Biochemist: How does a binder grip a helical surface where hydrophobic side chains lie among acids and arginines? It has to cover the oily parts without stranding a charge. Our target is a bacterial ATP-binding protein.

Target sequence: MSRPVRHTLRMATPPGDVNTVHDMLEQVWNDVPEIGPEDRLKFEIAVIELASNVMRHADTGTGVVCALVVQTYPDRITATLSDSGEPGDVTLAGRTLPEDALAESGRGIPLIQALVDELRYDSDDGFNHWHITRTLGG

Starting minibinder, 88 residues: SDIERLRRIKEAFRGLGIYGEIGQHLADRAIEIAQNSRDLRLYDRFLRLMRSARDVAAEFEPRLAELIEAAFEALARIRERVERELRQ

Backbone model:
Amino acid sequence: MSRPVRHTLRMATPPGDVNTVHDMLEQVWNDVPEIGPEDRLKFEIAVIELASNVMRHADTGTGVVCALVVQTYPDRITATLSDSGEPGDVTLAGRTLPEDALAESGRGIPLIQALVDELRYDSDDGFNHWHITRTLGG
Amino acid sequence: SDIERLRRIKEAFRGLGIYGEIGQHLADRAIEIAQNSRDLRLYDRFLRLMRSARDVAAEFEPRLAELIEAAFEALARIRERVERELRQ
């Protein structure tokens, strides 16, 4: 079994922002050029949207430590976003949306869910973990 | 204004499937960037993402690619104005 290509970004808010996530993802594309443009676009939008929501909701003026790990496998790409914010502060009201809410414009969590194959959340001793998985096609 | 143009473009994406949803997202983020940031690196990163989205959309629907290009140009003009202001 081949090992994934792994990229790691650590940041604190402030001054961490989505710019550093964009920079990291550009490095992923440079290091794994075989990932097609549609997969890059969908994964990047999902990761940026998730990171933006975490940073916006976790920043209470005392700062939050965040870590983003992107792993590229031959058949999939994954992202794990971990943060030191309060549980519930980063889950957003859209943990489980009513089906009629999914008929509206897909922004926030519904947009992420439409772009990736799996979005999971768990909490472990003071850290929140968000997990994104997208199957690579083509 | 260029922000008002972005709002009109956002509405033009409605009902065009998943790439229409992507287009609405891109327009929303462009508006947010234009209203809240003077960081030219963020503008440039996002403009590159929009160009990539245009190229992907062009494979499926030329109308979507045109809307994304129009949004790209509006944000690019805003970026140029911010750059001039920062030089003051």
């Amino acid at each position: 079994m081949s090992r994934p290509v792994r990229h790691t970004l650590r940041m604190a808010t402030p001054p961490g922002d989505v710019n550093t996530v964009h920079d990291m993802l550009e490095q992923v594309w440079n290091d794994v050029p075989e990932i097609g443009p549609e997969d890059r676009l969908k994964f990047e939008i999902a990761v940026i949207e998730l990171a933006s929501n975490v940073m916006r909701h976790a920043d209470t003026g005392t700062g939050v430590v965040c870590a983003l790990v992107v792993q590229t496998y031959p058949d999939r790409i994954t992202a794990t976003l971990s943060d030191s914010g309060e549980p519930g502060d980063v889950t957003l009201a859209g943990r489980t949306l009513p089906e009629d809410a999914l008929a509206e414009s897909g922004r926030g969590i519904p947009l992420i869910q439409a772009l990736v194959d799996e979005l999971r959340y768990d909490s472990d001793d003071g850290f929140n973990h968000w997990h994104i998985t997208r199957t690579l096609g083509g | 204004s260029d922000i008002e143009r972005l709002r009109r473009i956002k509405e033009a994406f409605r009902g065009l499937g998943i790439y229409g949803e992507i287009g609405q997202h891109l327009a929303d983020r462009a508006i947010e960037i234009a209203q809240n940031s003077r960081d030219l690196r963020l503008y440039d990163r996002f403009l590159r993402l929009m160009r990539s989205a245009r190229d992907v959309a062009a494979e499926f629907e030329p109308r979507l690619a045109e809307l994304i290009e129009a949004a790209f140009e509006a944000l690019a003009r805003i970026r140029e104005r911010v750059e001039r202001e920062l030089r003051q």

Structural biologist: The structures and effects here all come from prediction, and no experiment confirms them. Each round compares a substitution in the binder with the parent, the best design so far.

Biochemist: Start with R45E, in helix 3. R45 lies against target H22 and D23, forming a salt bridge with the latter.

Structural biologist: Predicted affinity decreases sharply. The binder sits in a different pose, with E45 against target V18, hydrogen-bonded to S52 and paired with R56. An acid is probably unwelcome beside D23.

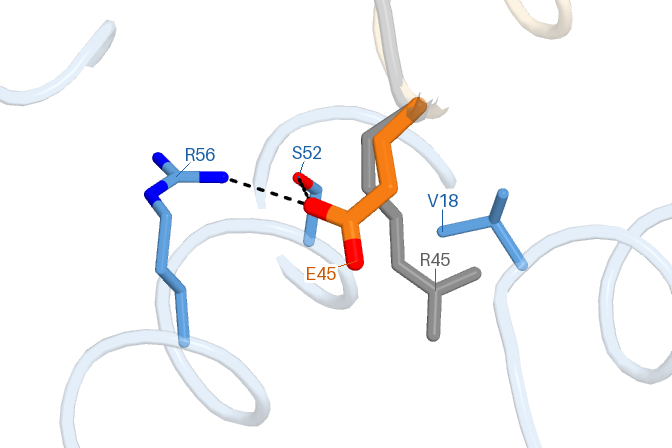
R45E with the old binder laid onto the new pose, showing the old side chain in gray, the new in orange, and target V18, S52 and R56 in blue. In every panel, a dashed line is a polar contact in that particular model; the text follows the consensus of the predictions, so the two can differ.

Biochemist: What about E21N, in helix 2? E21 has no consistent contact with the target.

Structural biologist: It is expected to hurt badly. The binder can no longer be placed reliably, and the contacts don't explain why.

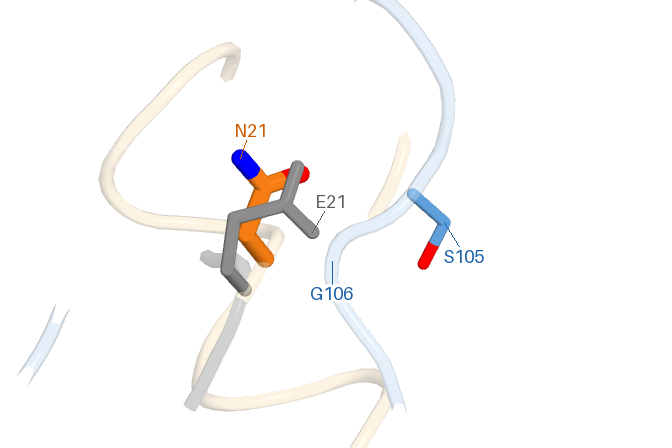
E21N laid onto the parent's pose, with target S105 and G106.

Biochemist: R48, in helix 3, forms a salt bridge with target E26. How does R48K fare?

Structural biologist: Computed binding goes up greatly, and this becomes the parent. K48 makes the same bridge. Lysine's compact charged tip may fit better, though the contacts alone don't account for the gain.

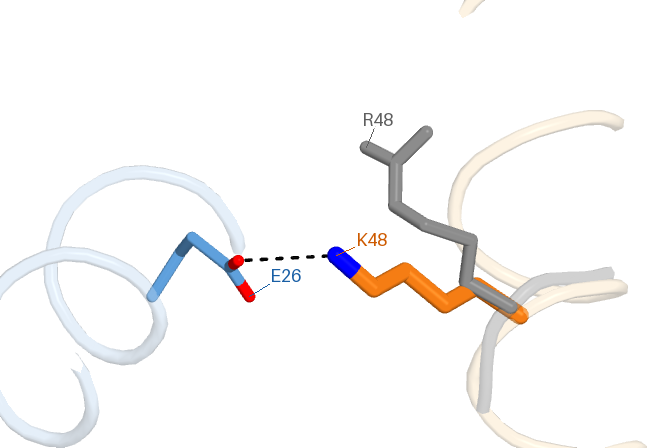
R48K with target E26.

Biochemist: And L49H next door, where leucine rests on target L41 and E44?

Structural biologist: That variant is predicted to bind much more weakly. The pose shifts, and H49 leaves L41, touches target H22 and hydrogen-bonds to E44. A polar ring seems a poor replacement for hydrophobic packing.

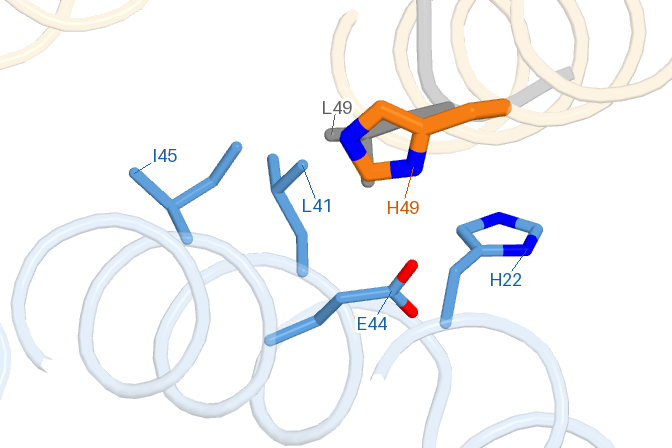
L49H with target H22, L41, E44 and I45.

Biochemist: D28E lengthens a helix 2 acid that pairs with target R107. What happens?

Structural biologist: Predicted affinity is about the same, so the parent stays. E28 only grazes the target loop at S105, G106 and R107, suggesting that the bridge contributes little.

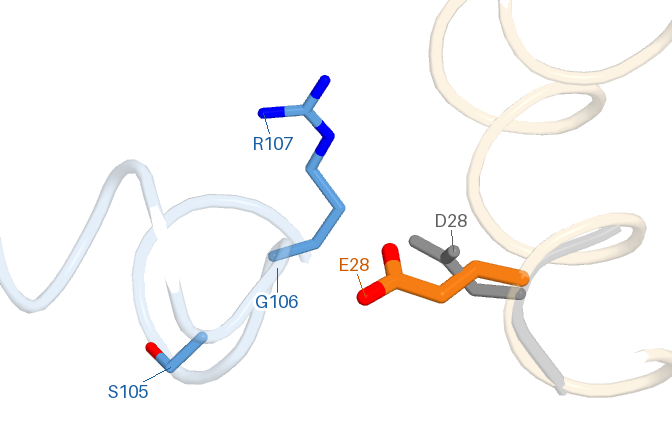
D28E with target S105, G106 and R107.

Biochemist: In the same helix, I18 sits against target L115. What does I18M do?

Structural biologist: Computed binding hardly moves, and I18 is retained. Methionine contacts target A114 instead, apparently trading one hydrophobic contact for a comparable one.

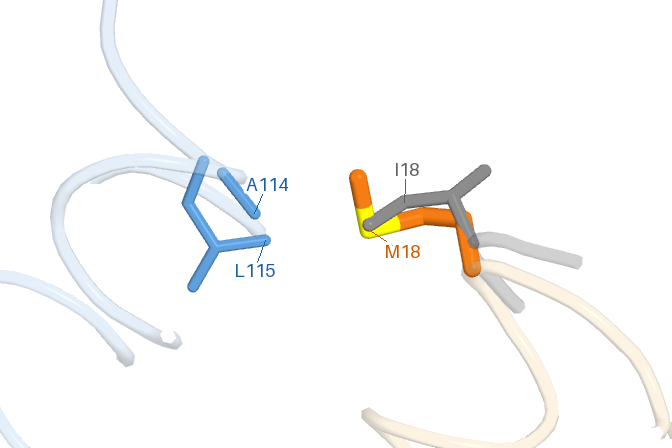
I18M with target A114 and L115.

Biochemist: How about R29Y? This helix 2 arginine bridges to target E49 in the starting design, but in the parent it just brushes V18 and S52.

Structural biologist: Predicted affinity decreases steeply, and no dependable pose emerges. A flexible cation may suit the E49 neighborhood better than a bulky ring, but the parent's sparse contacts leave that uncertain.

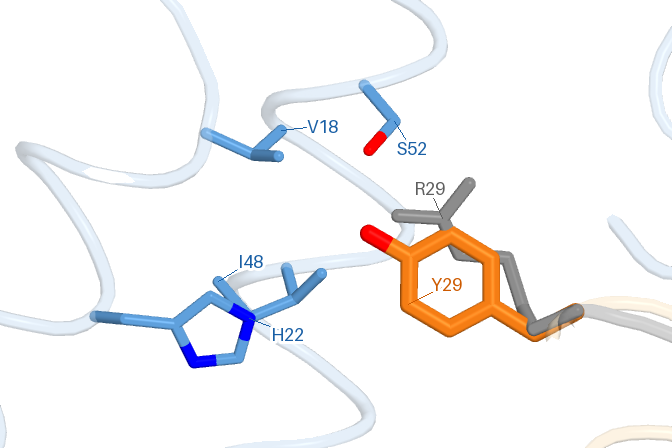
R29Y laid onto the parent's pose, with target V18, H22, I48 and S52.

Biochemist: A53, in helix 3, touches target L41. What comes of A53N?

Structural biologist: Computed binding goes down a long way. N53 still meets L41, but the pose shifts and binder D39 loses its hydrogen bond to target N19. Presumably a larger, polar group fits poorly against the leucine.

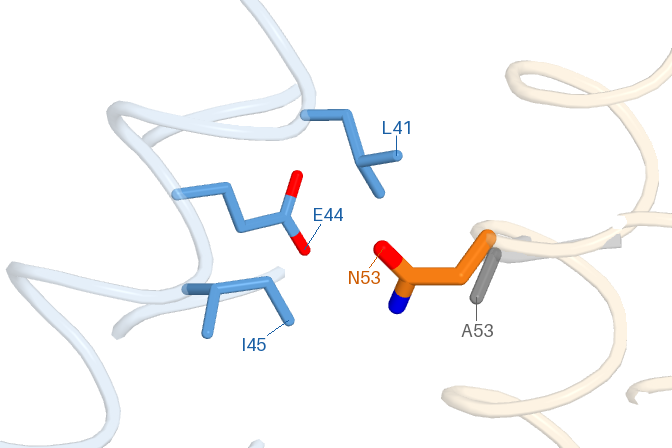
A53N with the old binder laid onto the new pose, showing target L41, E44 and I45.

Biochemist: And R41N, earlier in that helix? In the parent, R41 only skims target D17 and N19.

Structural biologist: It is expected to hurt considerably. N41 makes faint contact with N19, while binder E21 gains a bridge to target R107. Losing a positive charge near target D17 and D23 may matter, since R41 pairs with D23 in the starting design.

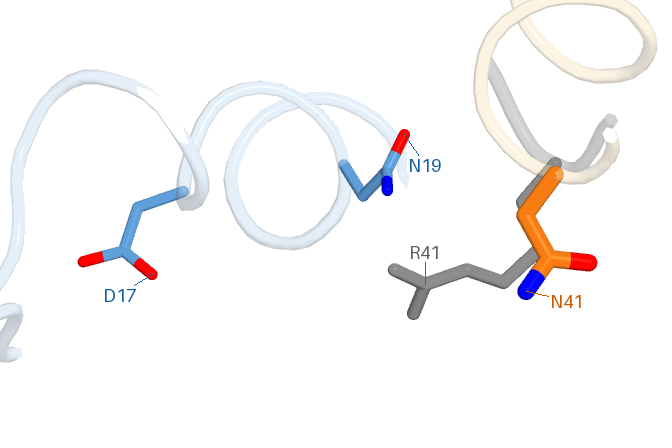
R41N with target D17 and N19.

Biochemist: V56I adds a carbon where helix 3 nestles against target P37, E38 and L41. What is the effect?

Structural biologist: The variant is predicted to bind far more weakly. I56 keeps those neighbors, but binder D39 and R45 both lose contact with target N19. The extra bulk may disturb the fit at the helix's other end.

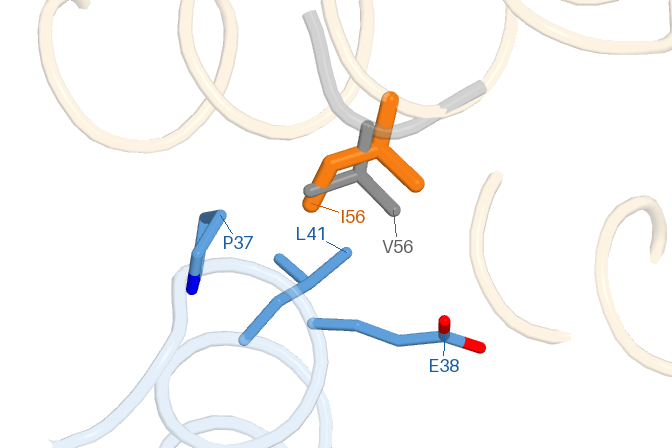
V56I with target P37, E38 and L41.

Biochemist: What about K48H, replacing the lysine paired with target E26?

Structural biologist: Predicted affinity decreases greatly, and the binder's placement becomes uncertain. Histidine is shorter and mostly neutral, so it probably cannot sustain the bridge that lysine and arginine both make.

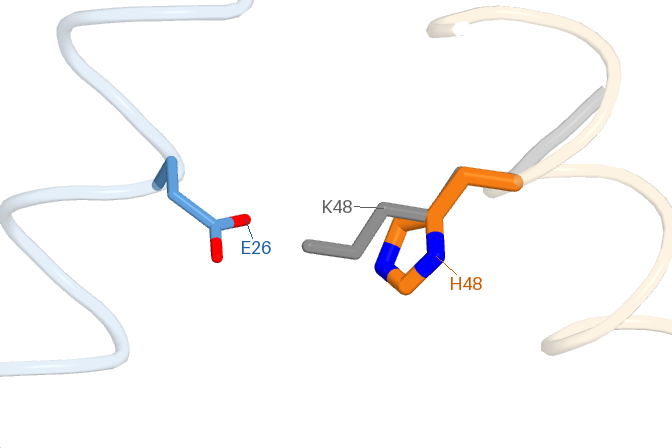
K48H laid onto the parent's pose, with target E26.

Biochemist: Y19, in helix 2, hydrogen-bonds to target E38. How does Y19K compare?

Structural biologist: Computed binding goes down sharply, with no convincing arrangement of the complex. Lysine could in principle pair with E38, so charge seems unable to replace tyrosine's ring and the hydroxyl it positions.

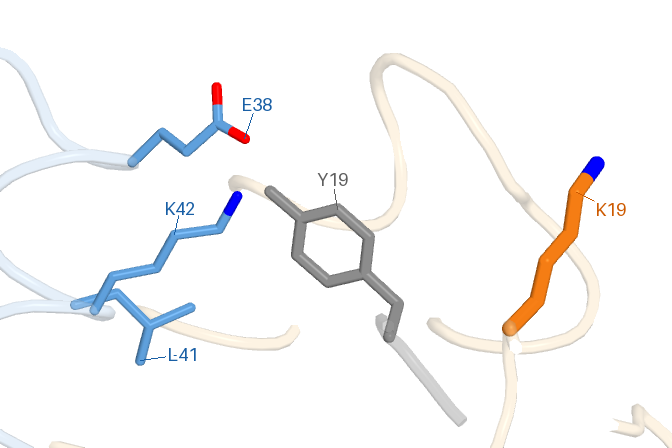
Y19K laid onto the parent's pose, with target E38, L41 and K42.

Biochemist: F60, in helix 3, scarcely reaches target E38. What does F60H give?

Structural biologist: Predicted affinity is essentially unchanged, so F60 stays. H60 hydrogen-bonds to E38, perhaps gaining only enough to repay the cost of removing water from both groups.

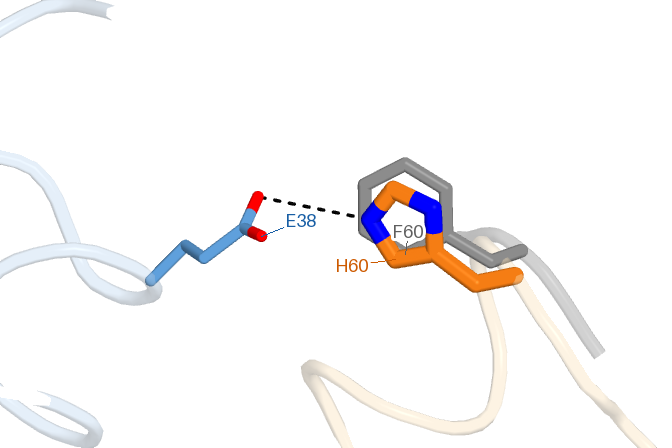
F60H with target E38.

Biochemist: And L42Q, where a helix 3 leucine leans on target N19?

Structural biologist: Computed binding holds roughly level, and the parent keeps L42. Q42 lightly brushes target V18 and N19, so the leucine's packing appears dispensable.

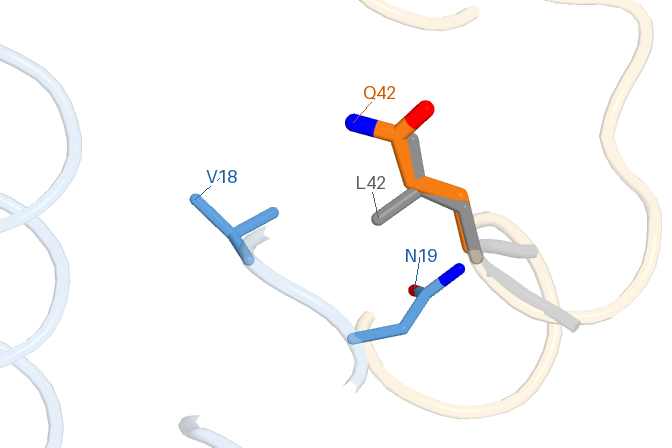
L42Q with target V18 and N19.

Biochemist: Y19L also replaces the tyrosine bonded to target E38. How does it do?

Structural biologist: This substitution is expected to hurt severely, and it yields no trustworthy pose. Leucine's side chain cannot make that hydrogen bond. Taken with Y19K, this suggests that neither hydrophobicity nor charge alone is enough.

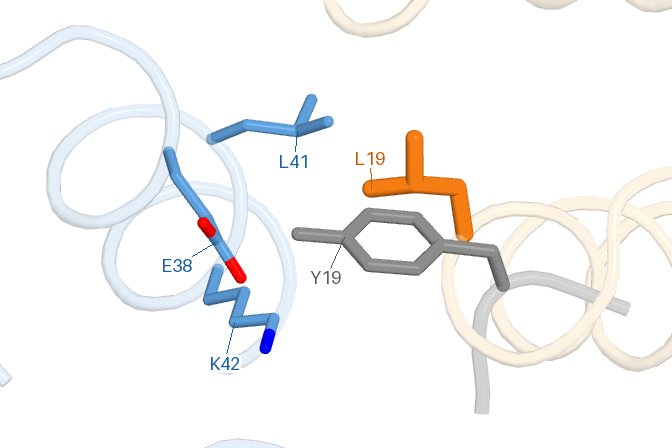
Y19L with target E38, L41 and K42.

Biochemist: What about R45N? In the parent, R45 lies against target N19 and H22 and bridges to D23.

Structural biologist: Predicted affinity increases, making this the new parent. N45 hydrogen-bonds to N19 and keeps the H22 contact, while binder R41 now settles against N19 too. A short, neutral amide probably suits this polar patch without the repulsion that glutamate would face from D23.

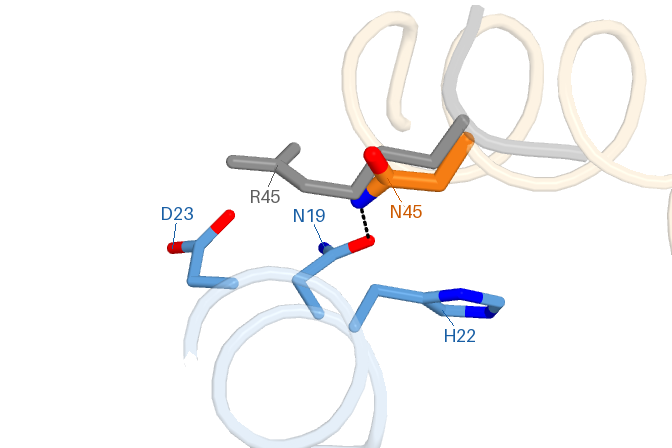
R45N with target N19, H22 and D23.

Biochemist: Which design ranks highest overall?

Structural biologist: The one carrying R48K and R45N. It has a confidently modelled interface and is predicted to bind much more tightly than the start.

Its sequence: SDIERLRRIKEAFRGLGIYGEIGQHLADRAIEIAQNSRDLRLYDNFLKLMRSARDVAAEFEPRLAELIEAAFEALARIRERVERELRQ

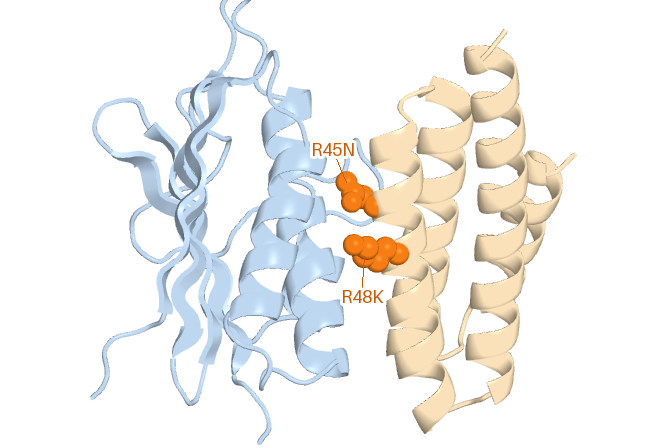
The final complex, with the target pale blue, the binder pale orange, and the R45N and R48K side chains as orange spheres.

Biochemist: So what does this target want from a binder?

Structural biologist: The predictions favor a closely fitted hydrophobic center. Binder I18 and I22 cover target L115, I22 and L49 meet target I45, and the small A53 and V56 fit against target L41.

Around that center, they favor matched polar partners: tyrosine at binder position 19 for target E38, asparagine at 45 for target N19 and H22, and lysine at 48 for target E26. In the best design, binder R29, R41 and E32 also form salt bridges with target E49, D23 and R56, respectively, although no round varies E32.

Biochemist: And what should a designer avoid?

Structural biologist: The predictions disfavor polar replacements at binder positions 49 and 53, extra bulk at 56, an acid at 45 and histidine at 48. They also favor keeping Y19, E21, R29 and R41, so sparse contact does not mean a residue is free to change. Positions 18, 28, 42 and 60 look more tolerant, each on the evidence of a single substitution.